# Designing a minibinder against an arginine-bearing helix of ArsN2

An arginine on a surface helix is the most distinctive residue of this site on ArsN2, an arsenic resistance N-acetyltransferase from Niveibacterium. In the starting complex with a 63-residue helical minibinder, it meets both acidic and nonpolar side chains. All structures here are computed, as is every verdict on whether a mutation strengthens, weakens or maintains binding; nothing has been measured.

Target sequence: MNTLSIRRANAQDWPAVAALLARNKLPRDGAEAHIDDFFVATLDGGIIGIAGTEMRGSVALLRSVSIDAAHQNGGLGSRLVRHVLADAAARGVQDIYLLTTGAADYFPRLGFAVARREDVPTALLASAEFQGACPCSAKLMHRRLGNAQAKPRIADAVNT

Starting binder: MSLLEILRELHLKVAEYEYKQFHSEEYYNMFRSFVMSAKSVEEMIELIDAFALEDVIEEYLNQ

Predicted complex (target, then binder):
């Protein structure tokens, strides 16, 4: 049976998530503390993909986008990122950032654009990715999440 | 059927299509909430960009 599923991650997923990140040479530093804001893709119950955020108020860092090598090129990465973006938007994140060394051509299809490293919000500087887990050559990318915001728009219509 | 209603139905069908493939109940319910809350054609179109739906809509329409 080949059942593909996407679900929110939990603490019990961490050993498998850490192994996937290591195989794909992505930093694990700081990710475990935010595991409840991650999503996993599973095939027959085994984790084959991951993506998540470090949420810090109205800003978030997208990180750990990783698909097992045997399952790449099927669009699974973008589906995981869309889950993460939707979750962040629903929880009030206005701006989302990422650091990348080799995927700068991938993320524009998901609405990200290159940003200057000096424009990073101060709240994100606490992340291990900015404190050495990612190389200084990594590009900062950014997108807004504000246009498709939280579902309670009915109150706004009534008040205006 | 208005354009707003047509676009809403499209988004709901795309959400169901993805649910059948990925069984992500939390995402499905959350996305439907955005779709049902949208009040205009502009907001429906903005969901396509906000959730990067272009490729999945194309996939749905070509099935």
């Amino acid at each position: 049976m080949n059942t593909l599923s996407i679900r929110r991650a939990n603490a019990q997923d961490w050993p498998a998530v850490a192994a996937l990140l290591a195989r794909n040479k992505l930093p694990r530093d700081g990710a475990e503390a935010h595991i409840d804001d991650f999503f996993v893709a599973t095939l027959d119950g085994g984790i084959i993909g991951i993506a998540g955020t470090e949420m810090r108020g109205s800003v978030a860092l997208l990180r750990s986008v990783s698909i097992d090598a045997a399952h790449q090129n099927g669009g699974l990465g973008s589906r995981l990122v869309r889950h993460v973006l939707a979750d962040a938007a629903a929880r009030g994140v206005q701006d989302i950032y990422l650091l990348t060394t080799g995927a700068a051509d991938y993320f524009p299809r998901l609405g990200f654009a290159v940003a200057r490293r000096e424009d990073v919000p101060t709240a994100l500087l606490a992340s291990a990715e900015f404190q050495g887990a990612c190389p200084c050559s990594a590009k900062l990318m950014h997108r807004r999440l504000g246009n498709a915001q939280a579902k309670p728009r009915i109150a706004d219509a009534v008040n205006t | 059927m208005s354009l707003l209603e047509i676009l809403r139905e499209l988004h709901l069908k795309v959400a169901e299509y993805e649910y059948k493939q990925f069984h992500s109940e939390e995402y499905y319910n959350m996305f439907r909430s955005f779709v049902m809350s949208a009040k205009s054609v502009e907001e429906m179109i903005e969901l396509i960009d906000a959730f990067a739906l272009e490729d999945v809509i194309e996939e749905y329409l070509n099935q």

The arginine is the target's R79. Its helix continues through R82 and H83 to an alanine patch formed by A86, A89 and A90. A strand carrying L4, I6 and R8 lies on one side of the site, and L110, R143 and the loop around A148 on another. Each design below mutates the current lead, the best binder so far, and is compared with it.

## The arginine pair and the alanine patch

The first design, E18Y, replaces a glutamate in the binder's first helix that forms salt bridges with the target's R79 and R82. Computed binding goes down sharply, and the variant cannot be placed reliably on the target. Tyrosine can stack against an arginine, but it probably cannot make up for the missing negative charge.

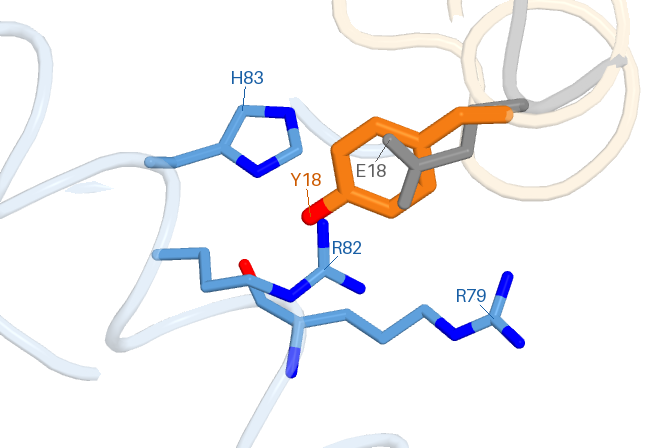
E18Y laid onto the earlier pose beside R79, R82 and H83, with the old side chain in gray, the new one in orange and target residues in blue. The close-ups each come from a single predicted structure, whose polar contacts are dashed; the discussion ignores those that don't recur across predictions.

F34W enlarges an aromatic residue in the second helix that rests against the target's A89, A90, A148 and Q149. The mutation is predicted to be tolerated, with no clear gain, and is not kept. Tryptophan touches only A89 and A90, and the binder shifts: its D49 gains a salt bridge to the target's R143, while its A50 loses a backbone hydrogen bond to that arginine and its A52 leaves the target's L110. These gains and losses may roughly cancel.

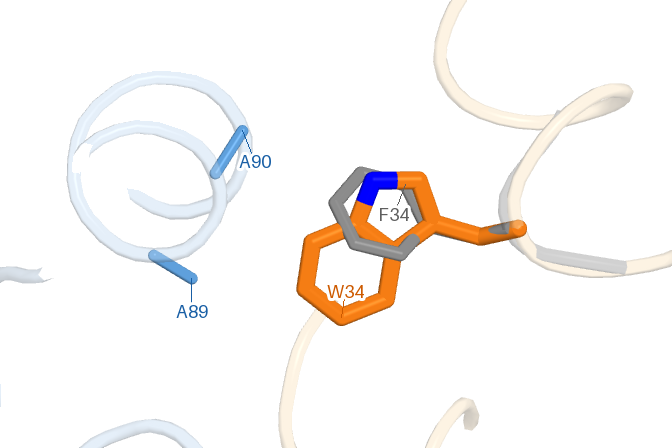
F34W by the target's A89 and A90, with the old binder laid onto the new pose.

E18T puts a short, neutral side chain in place of the glutamate that pairs with the target's R79 and R82. It scores far below the current lead, and no dependable binding mode emerges. Since a large and a small neutral residue fare alike, the carboxylate seems to be what matters.

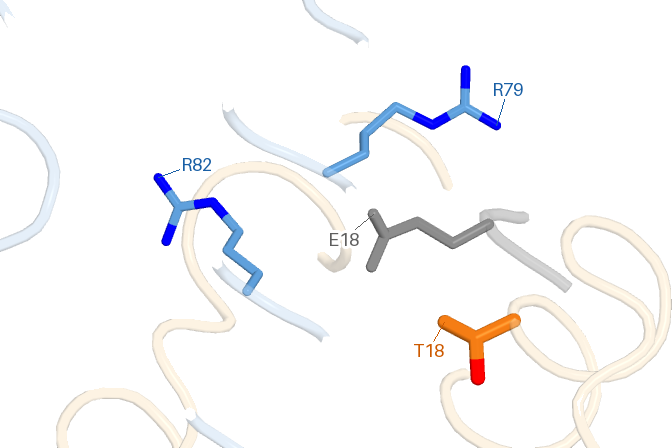
E18T near the target's R79 and R82.

In the third helix, F51H changes a phenylalanine that lies against the target's A86 and A148. Predicted affinity falls steeply, leaving the binder's position uncertain. Histidine keeps a ring but adds polar nitrogens, for which alanine methyl groups are likely to be poor partners.

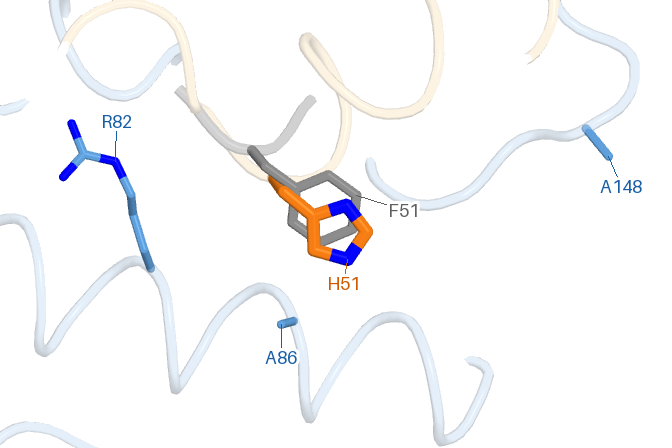
F51H with the target's R82, A86 and A148.

K39E reverses the charge of a binder loop residue that only grazes the target's R153. The design scores level with the current lead, which stays in place. Glutamate makes no persistent contact, so the position appears too peripheral to exploit that arginine.

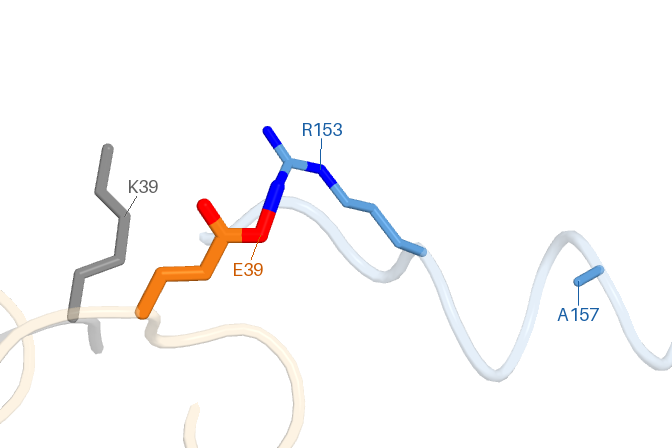
K39E with the target's R153 and A157.

M30I/K39E combines the same loop mutation with a change to a second-helix methionine that covers the target's A86, D87 and A90. This design is predicted to bind better and becomes the current lead, carrying both mutations forward. I30 retains A86 and A90 but no longer touches D87, and E39 again has no stable partner. Because K39E alone makes little difference, M30I is the likely source of the gain. A shorter, less flexible hydrophobe may fit the alanines without crowding the charged aspartate.

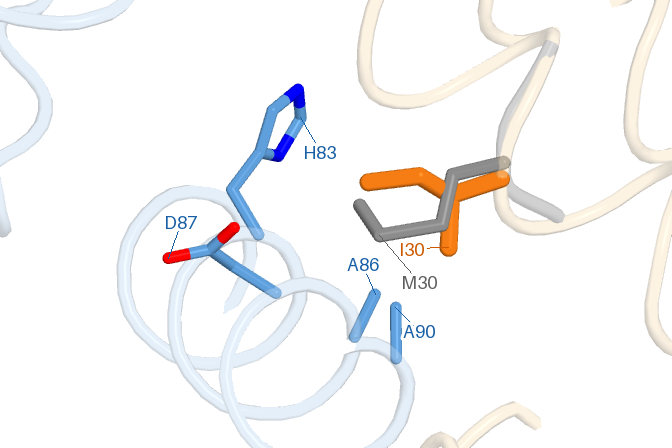
M30I among the target's H83, A86, D87 and A90.

## The strand edge and the surroundings of the arginines

S24I/A50L alters two small binder residues. S24, in a loop, nestles against the target's I6 and H83, hydrogen bonding to the backbone of the former and to the latter, while the backbone of A50 bonds to the target's R143. The pair is predicted to be severely damaging, and the model settles on no trustworthy arrangement. Isoleucine lacks the serine hydroxyl and leucine needs more room than alanine, but their effects cannot be separated.

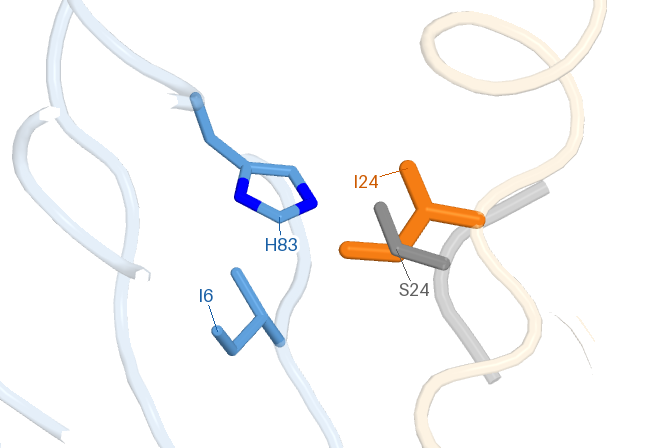
S24I next to the target's I6 and H83.

E18W/V56W places tryptophans at the salt-bridging glutamate and at a fourth-helix valine, both of which contact the target's R79 and R82. Computed binding drops a long way, with no credible placement of the binder. Losing E18 could be enough, given the earlier mutations there, so little can be concluded about tryptophan at position 56.

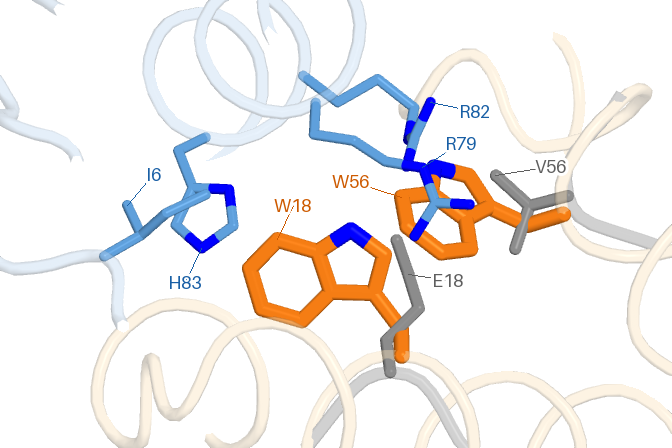
V56W and E18W laid onto the earlier pose, with the target's I6, R79, R82 and H83.

R8P/Q21H changes the first helix at the binder's own R8, which has no lasting target contact, and at Q21, which brushes the target's L4 and R79. The design is predicted to bind far worse, and its position on the target is unresolved. Proline may disrupt the helix that presents E18, although the histidine could also contribute.

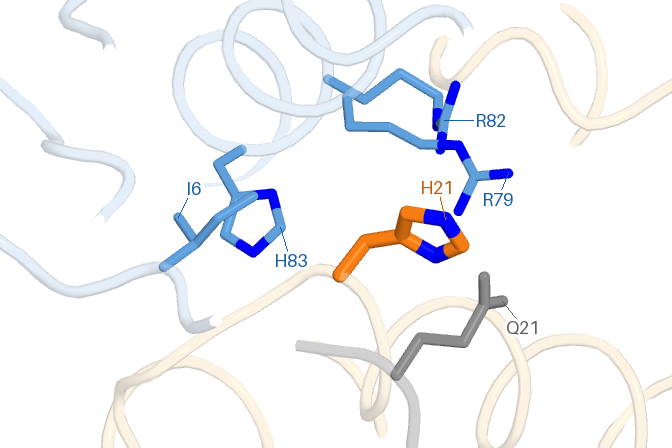
Q21H laid onto the earlier pose, near the target's I6, R79, R82 and H83.

E39Q/E59N neutralizes two binder glutamates: E39, which has no regular partner, and E59, which reaches from the fourth helix to form a salt bridge with the target's R79. The result scores well below the current lead, by a large margin. Neither amide holds a target contact. The binder's V56 also loses R79 and its F34 loses the target's A150, although its H23 gains a hydrogen bond to the backbone of the target's L4. The broken salt bridge is the more plausible cause, but this pair does not isolate it.

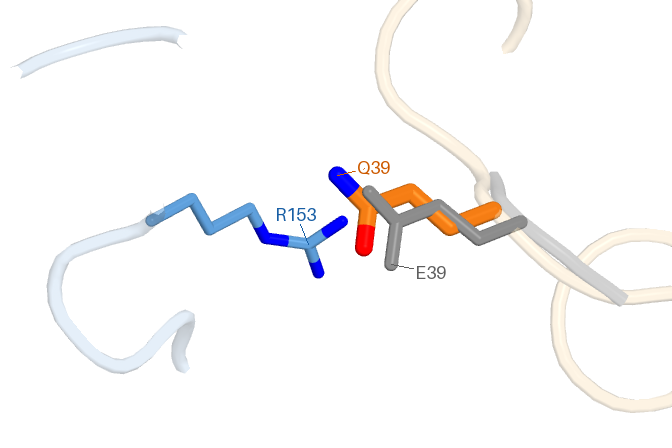
E39Q with the target's R153.

A52S adds a hydroxyl to a binder loop residue that sits against the target's L110. Predicted affinity falls, though less drastically. Serine keeps L110, touches R82 and hydrogen bonds to R143, and the binder's H23 again bonds to the backbone of the target's L4. These added contacts do not explain the decline; one possibility is the cost of stripping water from a hydroxyl beside leucine.

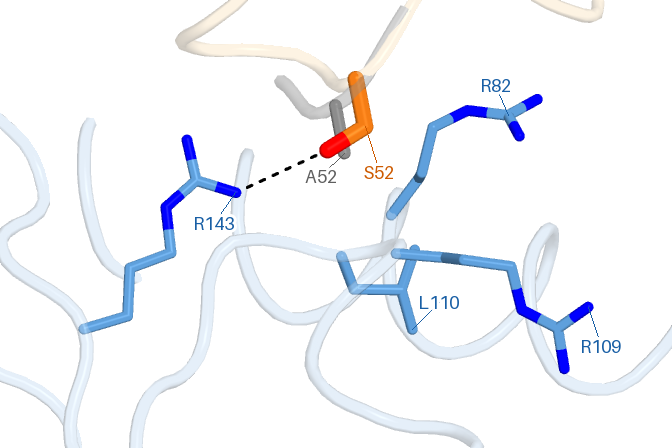
A52S among the target's R82, R109, L110 and R143.

E59L, made alone, replaces the fourth-helix glutamate that pairs with the target's R79. It is predicted to be highly damaging. Leucine makes only glancing contact with the arginine, and the binder also loses the A50 backbone bond to R143 and the contact of A52 with L110. Together with the design containing E59N, this suggests that the salt bridge helps seat the wider interface.

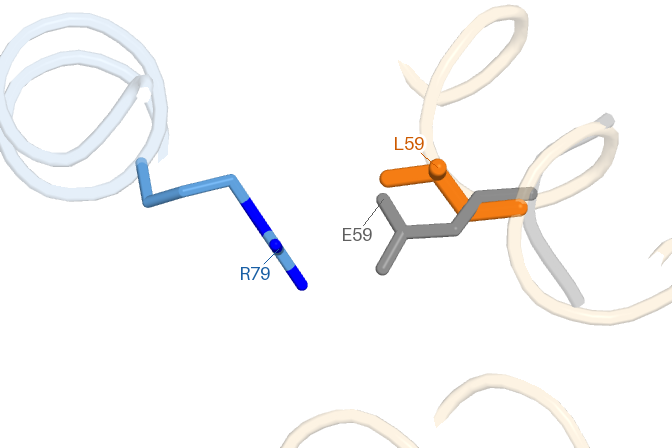
E59L by the target's R79, with the old binder laid onto the new pose.

E26L/V56E removes one acid and introduces another. The binder's E26 forms a salt bridge with the target's R8, while lying near the like-charged D87, and its V56 leans on the target's R79 and R82. Computed binding goes down heavily, and no convincing complex is obtained. The lost R8 pairing may be responsible, or the extra acid may be repelled by the binder's E18 and E59, which already serve those arginines.

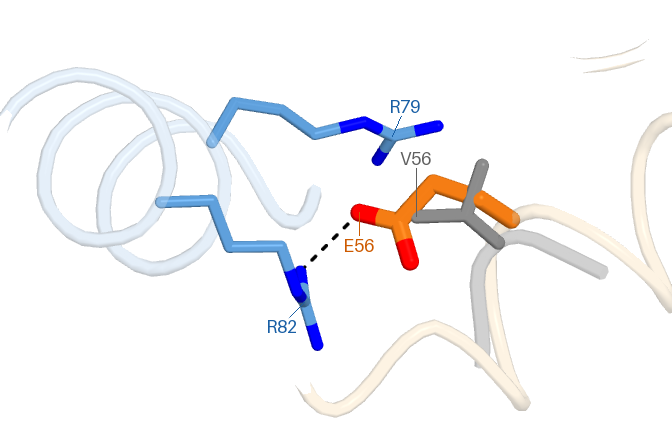
V56E beside the target's R79 and R82.

## The nonpolar contacts

F34K puts a charge where the binder's phenylalanine now covers the target's A89, A90 and A150. The design scores far below the current lead and has no well-defined position on the target. Alanines offer nothing to compensate a lysine's charge, and the tolerance of tryptophan earlier suggests that this position needs a large hydrophobic surface.

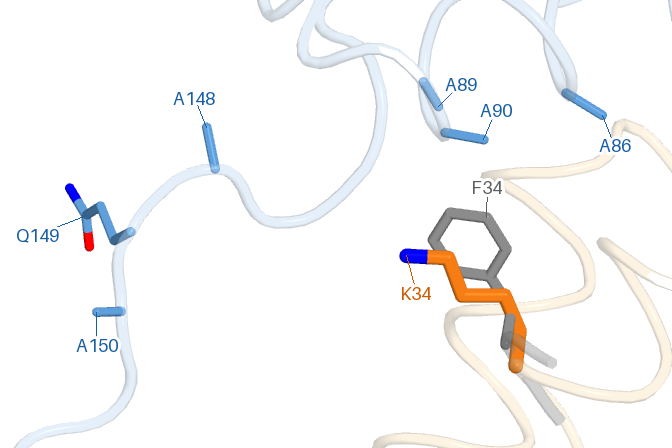
F34K with the target's A86, A89, A90, A148, Q149 and A150.

A50V/E54S changes the third-helix alanine whose backbone bonds to the target's R143, along with a fourth-helix glutamate that has no consistent contact. Predicted affinity rises, and both mutations enter the current lead. V50 lightly touches the target's L85, A89, R143, L145 and A148, while S54 remains without a partner. The binder's Y27 gains a hydrogen bond to R82, and its V56 loses contact with R79. Valine may fill a shallow, mostly nonpolar hollow, but neither mutation is tested alone.

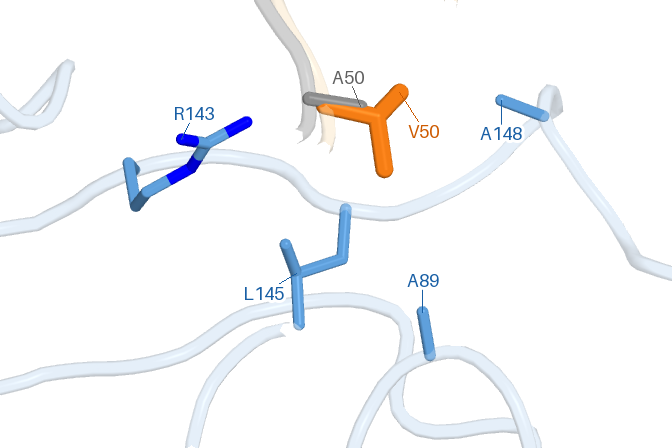
A50V among the target's A89, R143, L145 and A148.

F51L substitutes an aliphatic side chain for the ring that now rests on the target's A86. The mutation is predicted to be advantageous and is carried forward. Leucine keeps A86, and the binder's F34 loses a contact with the target's Q149, so the contacts give no obvious reason for the gain. Set against F51H, the result suggests that nonpolar character matters here more than a ring.

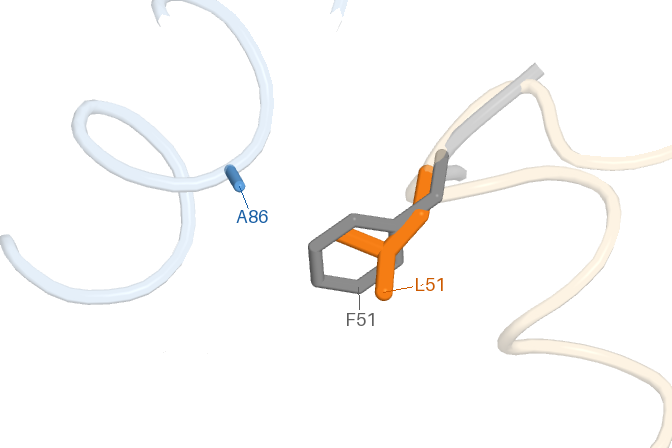
F51L against the target's A86.

F22L changes a first-helix phenylalanine that lies against the target's L4, I6 and R79 and makes a backbone-to-backbone hydrogen bond with I6. Computed binding goes up, and the design becomes the current lead. Leucine preserves the hydrogen bond and the contacts with I6 and R79, while giving up L4. The smaller side chain may sit more easily between strand and helix, though the contacts alone do not establish this.

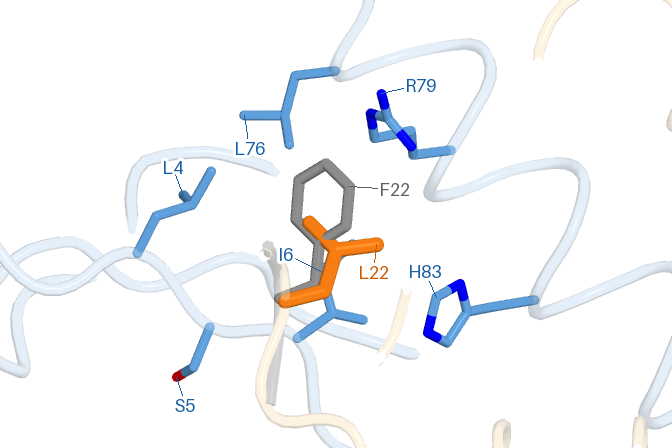
F22L with the target's L4, S5, I6, L76, R79 and H83.

## What ArsN2 wants from a binder

The best design overall carries F22L/M30I/K39E/A50V/F51L/E54S. It is predicted to bind far better than the starting binder, and its interface is modelled with confidence.

Final binder: MSLLEILRELHLKVAEYEYKQLHSEEYYNIFRSFVMSAESVEEMIELIDVLALSDVIEEYLNQ

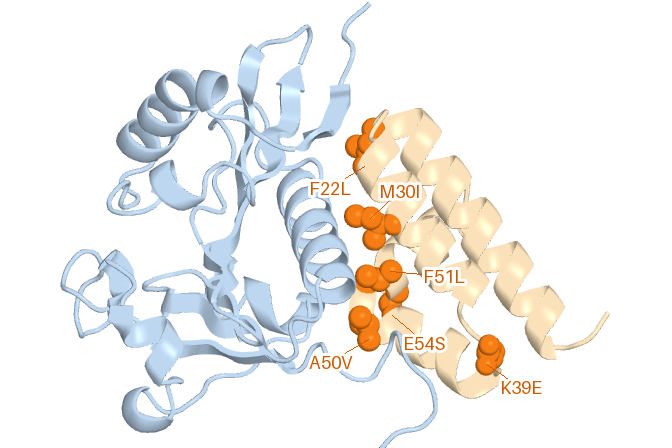
The final complex, with the target in pale blue, the binder in pale orange and the side chains that differ from the start as orange spheres.

The predictions favor acidic partners for the target's arginines, above all the binder's E18 for R79 and R82, and its E59 for R79. Every design that replaces either glutamate scores far lower. In the final model, E26 also pairs with the target's R8 and D49 with R143, although neither is tested alone.

Against the alanine patch, the predictions favor nonpolar side chains: isoleucine at binder position 30, leucine at 51 and an aromatic residue at 34. At the strand edge they favor leucine at 22, with its backbone bonded to the target's I6, and retain S24, which hydrogen bonds to I6 and H83. Alanine is preferred to serine at 52, beside L110. Valine at 50 is supported only in combination with S54, and position 39 seems to matter little.

The changes to avoid, on this computed evidence, are neutralizing the acids around R79, putting polar or charged groups against the alanines and, less certainly, placing proline in the first helix. Extra bulk and extra contacts are no guarantee of a gain, since at positions 22, 30 and 51 the favored side chain is more compact than the one it replaces.